The starting design is an 87-residue helical minibinder that lays its first helix along the archaeal DNA-directed RNA polymerase subunit Rpo11.

Target sequence: MLMEINTIKKTKKELELEIIGEDETLLNPIKQRLLEENEVEYAEYFIDHPLTGKPRLYIKTRKEDPLDVLKKTLKSLEKDVSKLTKELNEKLKKK

Starting design: SNPPSGESVESLMREFKELKGAIAELFLRFEGRIRLYKRRQAERGGEEGEEEERREKREIRDRHRRRERLLGPLPPELVRMVDEFLA

Computed backbone of the complex, before any changes:
């Protein structure tokens, strides 16, 4: 499945993306991590229809560029997931 | 001025792909080892193993519902095993 990203809206403090080829598996962790940041005033994703809908991610920030905030969030989450994978692999090897 | 440039979209797409790849790698590696472990348990148990496996599936489903918020709609066996392994 190929991912496509289209920018629906971009202002100094707002970002709305259409993320084709994704679902809750990716979008939910991103939303929850974004909402943990004080800089993020609002974050939500919308999936109209699971087969034909176009998933959307909306972010509003207080001061920072929402694109930069999103990129930082994605990097942080990727590192945490990768660290989890390494820890699991290490535990399995020690068995 | 210019709308979000192609460079900005490419950079964002790269970050999404890296995250997706990391999540996929986690599931592929961990799920496979869990399936192998359960297969060996079933070979040992016979009929008793089948009943116990059915009970485990119900427990995993319940735990999955409680943790769905954090990781989204993930395979319940994987979520359970990750949580127990890291506890």
């Amino acid at each position: 499945m190929l991912m496509e990203i289209n920018t629906i809206k971009k202002t100094k403090k707002e970002l709305e993306l259409e993320i084709i080829g994704e679902d809750e598996t990716l979008l939910n962790p991103i939303k929850q991590r974004l909402l943990e940041e004080n800089e993020v005033e609002y974050a939500e994703y919308f999936i109209d229809h699971p087969l034909t809908g176009k998933p959307r991610l909306y972010i509003k920030t207080r001061k920072e560029d929402p694109l930069d905030v999103l990129k930082k969030t994605l990097k942080s989450l990727e590192k945490d997931v990768s660290k989890l994978t390494k820890e699991l692999n290490e535990k399995l090897k020690k068995k | 001025s210019n709308p979000p440039s192609g460079e900005s979209v490419e950079s964002l797409m790269r970050e999404f792909k890296e995250l997706k790849g990391a999540i996929a790698e986690l599931f592929l590696r961990f799920e496979g080892r869990i399936r192998l472990y359960k297969r060996r348990q079933a070979e040992r148990g016979g009929e008793e193993g089948e009943e116990e496996e059915r009970r485990e599936k119900r427990e995993i489903r319940d735990r999955h519902r409680r943790r769905e918020r954090l990781l989204g709609p993930l395979p319940p066996e994987l979520v359970r095993m990750v949580d127990e392994f890291l506890a």

Every structure and binding outcome described here comes from computation, with nothing measured experimentally.

Early in that helix, the binder's Leu12, Phe16 and Leu19 rest on a nonpolar target surface that includes Leu26, Ile30, Leu70 and Leu74. Beside them, binder Glu15 and Lys20 form salt bridges with target Lys75 and Glu22, respectively. The helix then follows a long target helix from Val81 to Leu92, where the binder's third helix also makes contact. This design is the first reference, and each mutation is made in the reference of the moment, which is replaced only by a design that ranks higher.

Met13→Ile on the binder leaves predicted binding about level with the reference. Methionine lies against Glu4 and Ile5 on a target strand, whereas the shorter, branched isoleucine reaches only Ile5. The contact with Glu4 appears to be worth little, and Met13 stays.

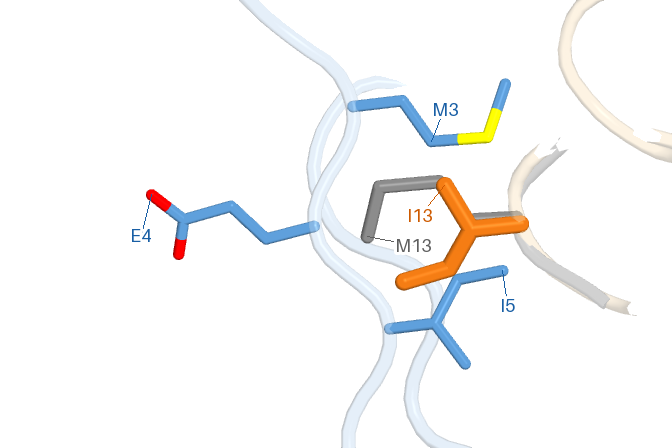
Met13→Ile beside target Met3, Glu4 and Ile5, with the old side chain in gray, the new one in orange and target residues in blue. In every panel, a dashed line is a polar contact in that particular model; the text goes by what most predictions agree on, which may be fewer bonds.

Against the reference, the Glu15→Arg design loses on predicted affinity. Glutamate rests on target Leu74 and Lys75 and pairs with the lysine's positive charge. With arginine, the binder cannot be placed reliably, so there are no new contacts to inspect. A likely explanation is that an attraction has become a repulsion, and Glu15 is retained.

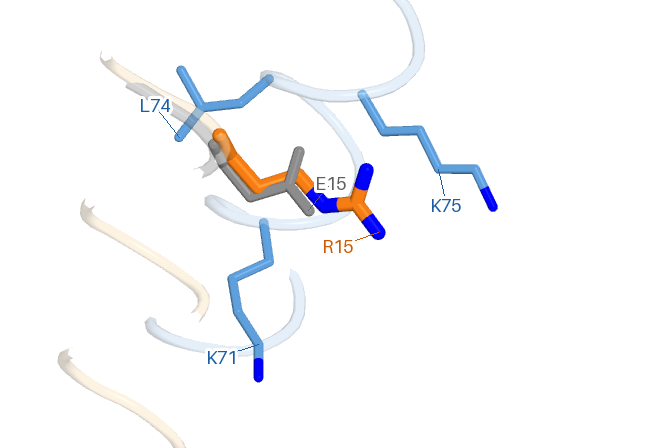
Glu15→Arg with target Lys71, Leu74 and Lys75.

With Arg69→Leu, the binder is predicted to grip the target about as well as before. Neither side chain at this second-helix position touches the target consistently. Elsewhere, binder Lys17 meets target Met3 and binder Phe30 meets target Leu92, while binder Glu18 approaches the like charge of target Glu78. These shifts bring no net advantage, and the mutation is set aside.

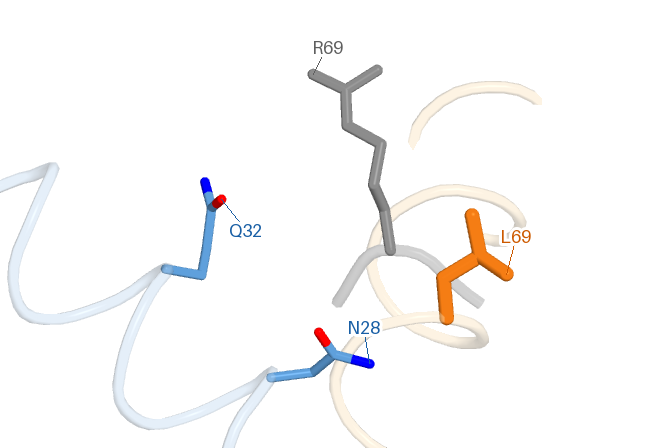
Arg69→Leu with target Asn28 and Gln32.

After Ser11→Asn, the computed affinity is essentially the same. Both small polar residues merely graze target Lys71 from the first helix, so the exchange probably alters little, although binder Lys17 again picks up target Met3. The reference is unchanged.

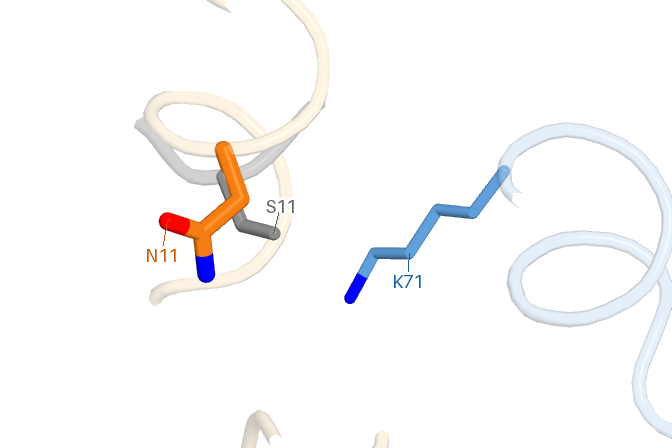
Ser11→Asn near target Lys71.

The effect of Arg33→Leu on predicted binding is strongly positive. Arginine, late in the first helix, contacts only target Leu92, while leucine lies against both Leu88 and Leu92. Binder Arg29, a turn away, now settles on those same leucines, and binder Lys17 reaches target Met3. A compact hydrocarbon side chain plausibly covers this nonpolar patch without the cost of drawing a charged group away from water. This design becomes the reference.

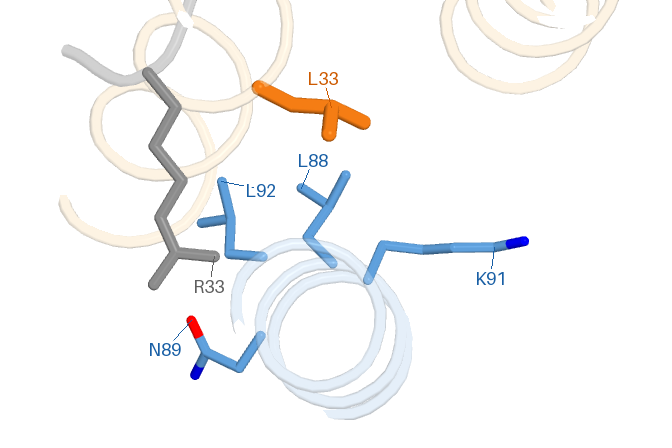
Arg33→Leu with target Leu88, Asn89, Lys91 and Leu92.

Leu12→Asp on the binder sends predicted binding far below the new reference. Leucine nestles among target Leu17, Leu67, Leu70 and Lys71, whereas the aspartate design yields no trustworthy bound arrangement. Aspartate has roughly the shape of leucine, but burying its charge in so oily a site would be expensive, which probably explains the loss. Leu12 stays.

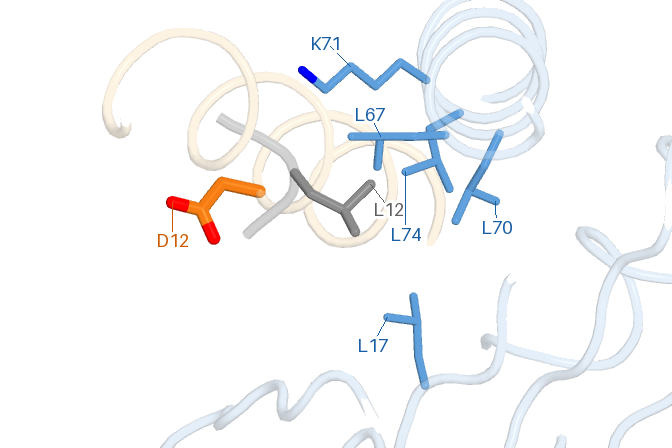
Leu12→Asp, overlaid on the reference pose, with target Leu17, Leu67, Leu70, Lys71 and Leu74.

Against the reference, the Phe16→Tyr design roughly ties on modelled affinity. Phenylalanine fills a broad hydrophobic pocket between the target's strands and helices. Tyrosine keeps target Met3, Ile19, Leu26, Ile30 and Leu74 and adds Glu22, but gives up Ile5, Leu17 and Leu70. Its neighbours adjust, with binder Leu12 exchanging target Leu17 for Ile5. The pocket seems to accommodate the hydroxyl without rewarding it, and Phe16 is kept.

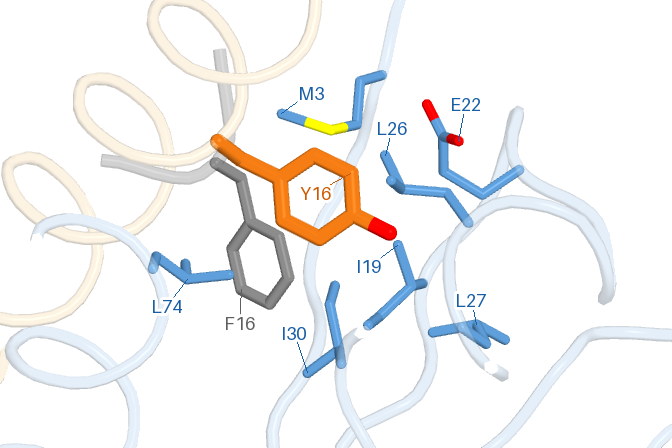
Phe16→Tyr among target Met3, Ile19, Glu22, Leu26, Ile30 and Leu74.

With Phe27→Ile, the binder's expected hold on the target is about the same. The ring rests on target Thr25, which isoleucine only brushes. Other first-helix contacts shift: target Leu26 loses binder Phe16 but gains binder Ile23, and binder Glu25 meets target Thr85. Small gains and losses may cancel here, and the reference stands.

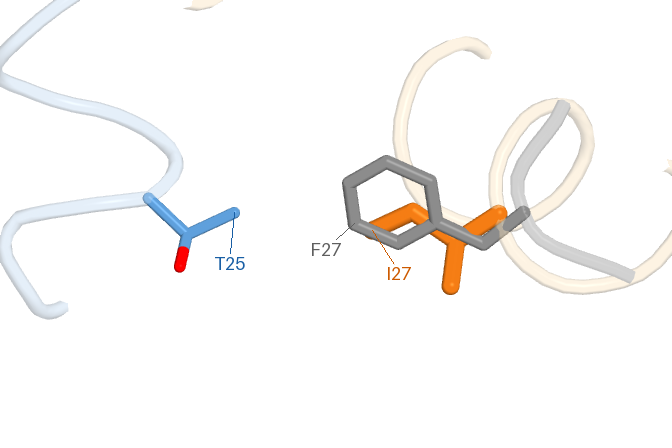
Phe27→Ile beside target Thr25.

After Arg67→Met, the predicted affinity is higher. Both side chains make only glancing contact with target Leu84 from the second helix, so their own contacts do not explain the result. A backbone hydrogen bond appears between binder Leu71 and target Asn28, which may mean that this part of the binder seats itself better. Met67 joins Leu33 in the new reference.

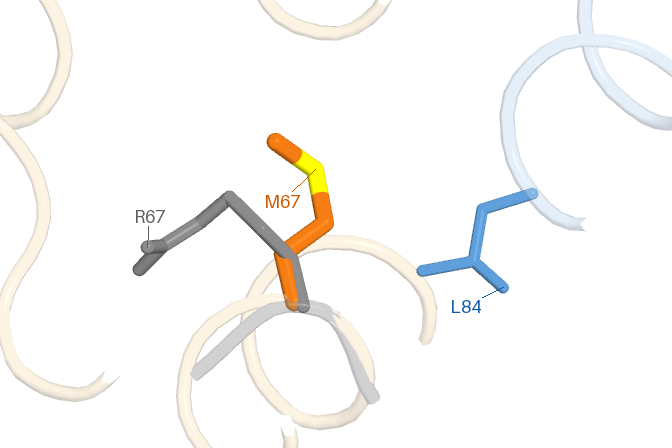
Arg67→Met near target Leu84.

The effect of Arg63→Glu on computed binding is about neutral. Either residue leans on target Leu88 from the second helix, but glutamate brings a negative charge close to target Glu87. Binder Leu33 also slips off target Leu88, while binder Arg69 gains a backbone hydrogen bond to target Gln32. These changes may offset one another, and Arg63 remains.

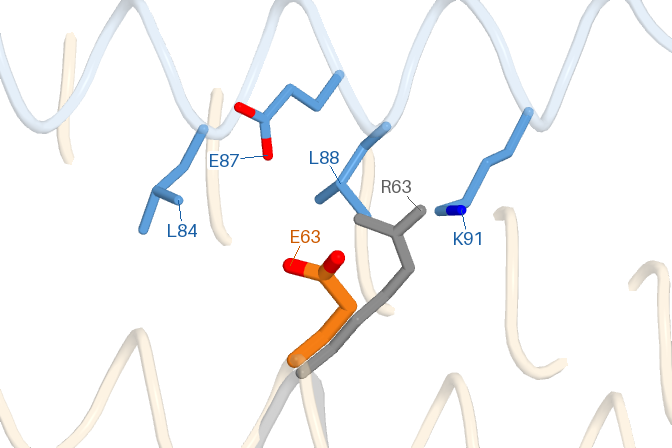
Arg63→Glu with target Leu84, Glu87, Leu88 and Lys91.

Phe16→Leu on the binder leaves predicted binding close to that of the reference. The smaller side chain retains target Met3, Ile5, Ile19 and Leu74 but no longer reaches Leu17, Leu26, Ile30 or Leu70. Taken with the tyrosine result, this suggests that a sizeable, largely nonpolar residue suffices, aromatic or not. Fewer contacts need not mean a lower rank, but with nothing gained, Phe16 stays.

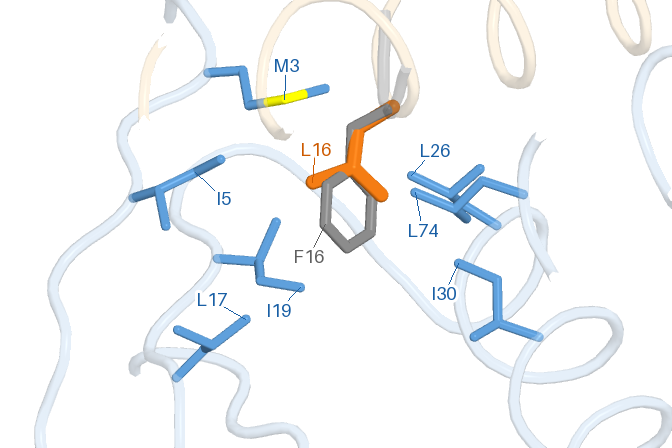
Phe16→Leu among target Met3, Ile5, Leu17, Ile19, Leu26, Ile30 and Leu74.

Against the reference, the Lys20→Thr design comes out about even on predicted affinity. Lysine lies along target Met3 and Glu22 and forms a salt bridge with the glutamate, to which threonine offers a hydrogen bond instead. Farther away, binder Leu70 gains target Leu77, and binder Arg40 stops leaning on target Lys95. A neutral polar partner appears adequate for the glutamate, though the mutation is not adopted.

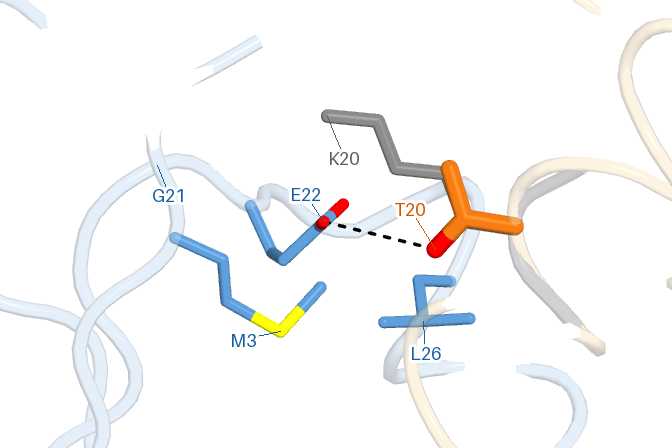
Lys20→Thr with target Met3, Gly21, Glu22 and Leu26.

With Glu18→Met, the binder is modelled to hold the target about equally well. Removing a negative charge near target Glu78 might seem helpful, but both side chains hardly reach that residue from the first helix. Any repulsion is probably too weak to matter, and Glu18 is retained.

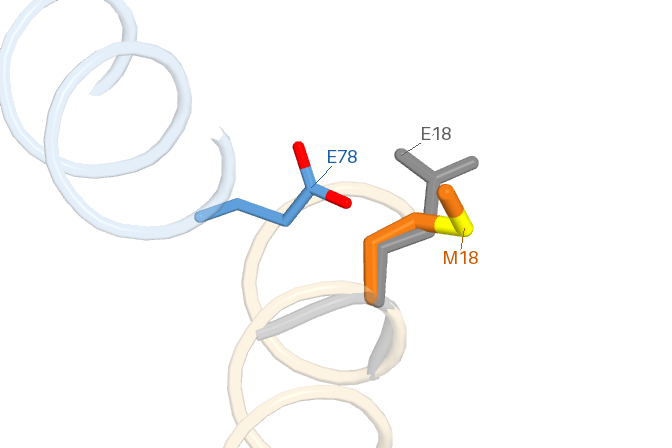
Glu18→Met near target Glu78.

After Ser8→Phe, the expected affinity is much the same. Serine, near the start of the first helix, skims target Leu67 and Lys71, while phenylalanine makes fuller contact with Leu67. A ring at the rim of an interface may remain too exposed to contribute much. The reference keeps Ser8.

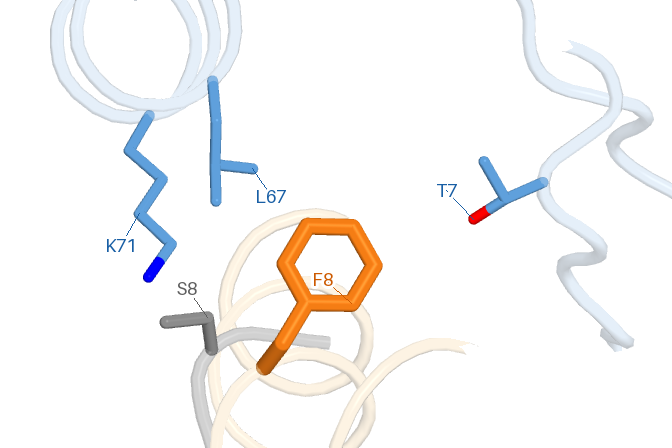
Ser8→Phe with target Thr7, Leu67 and Lys71.

The effect of Leu19→Phe on predicted binding is roughly neutral. Both residues touch target Leu26, Ile30 and Leu77, and the larger ring trades Glu78 for Pro29, Leu74 and Val81. Binder Arg40 also loses its packing against target Lys95. The site appears to have room for a ring, but leucine may already bury it adequately, and Leu19 stays.

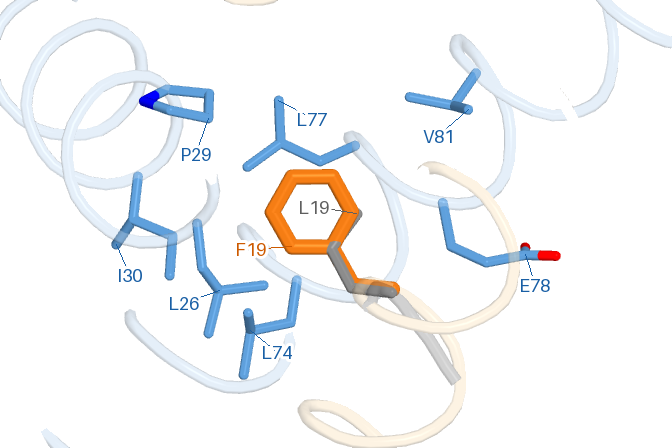
Leu19→Phe among target Leu26, Pro29, Ile30, Leu74, Leu77, Glu78 and Val81.

Phe30→Leu on the binder leaves computed binding about flat relative to the reference. Both side chains rest on target Leu88, suggesting that either supplies the nonpolar surface this spot can use. Binder Arg69 gains a backbone hydrogen bond to target Gln32 without evident benefit, and Phe30 is kept.

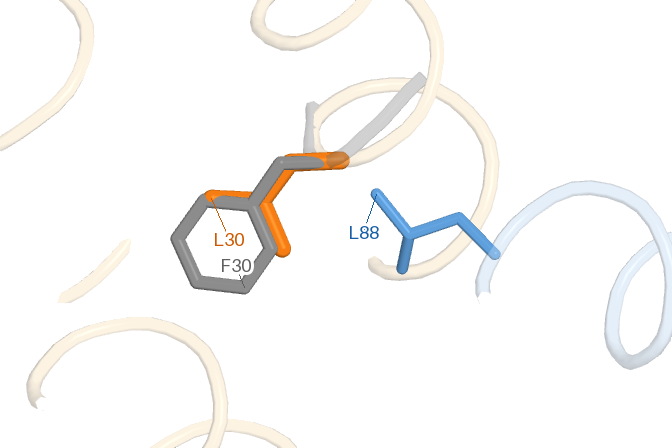
Phe30→Leu beside target Leu88.

The best design of the series therefore carries Arg33→Leu and Arg67→Met. It ranks far above the starting design in predicted binding, and its interface is modelled with confidence.

Final design: SNPPSGESVESLMREFKELKGAIAELFLRFEGLIRLYKRRQAERGGEEGEEEERREKREIRDRHRRMERLLGPLPPELVRMVDEFLA

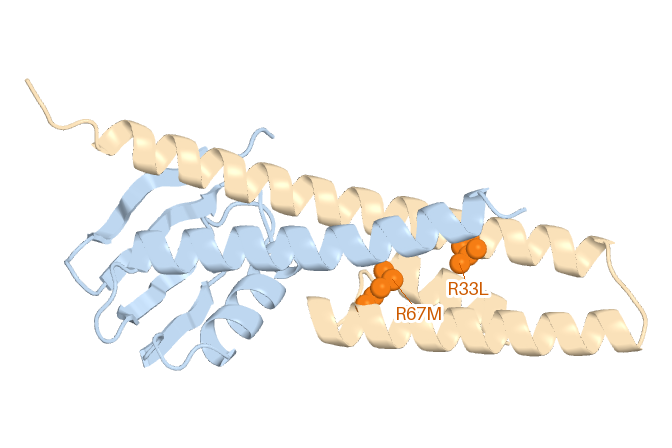
The final complex, with the target in pale blue, the binder in pale orange and the mutated binder side chains Leu33 and Met67 as orange spheres.

For this target, the predictions favor a long binder helix that presents hydrophobic side chains toward both ends. At one end, binder positions 12, 16 and 19 cover the nonpolar surface between the target's strands and helices. Leucine is strongly preferred to aspartate at 12, while phenylalanine, tyrosine or leucine serves at 16, and leucine or phenylalanine at 19. In the middle, binder Ala22, Ile23 and Leu26 gather around target Val81. At the other end, target Leu88 and Leu92 are matched far better by leucine than by arginine at binder position 33, with phenylalanine or leucine alongside at 30. On the second helix, methionine is favored over arginine at 67, perhaps indirectly.

Along the polar border, the predictions favor glutamate at binder position 15, opposite target Lys75, and accept lysine or threonine at 20, opposite target Glu22. The changes to avoid are those that put a charge into the hydrophobic contacts at binder positions 12 and 33, or a positive side chain at 15. Extra hydrophobic bulk on the periphery, as at binder positions 8 and 18, brings no predicted gain.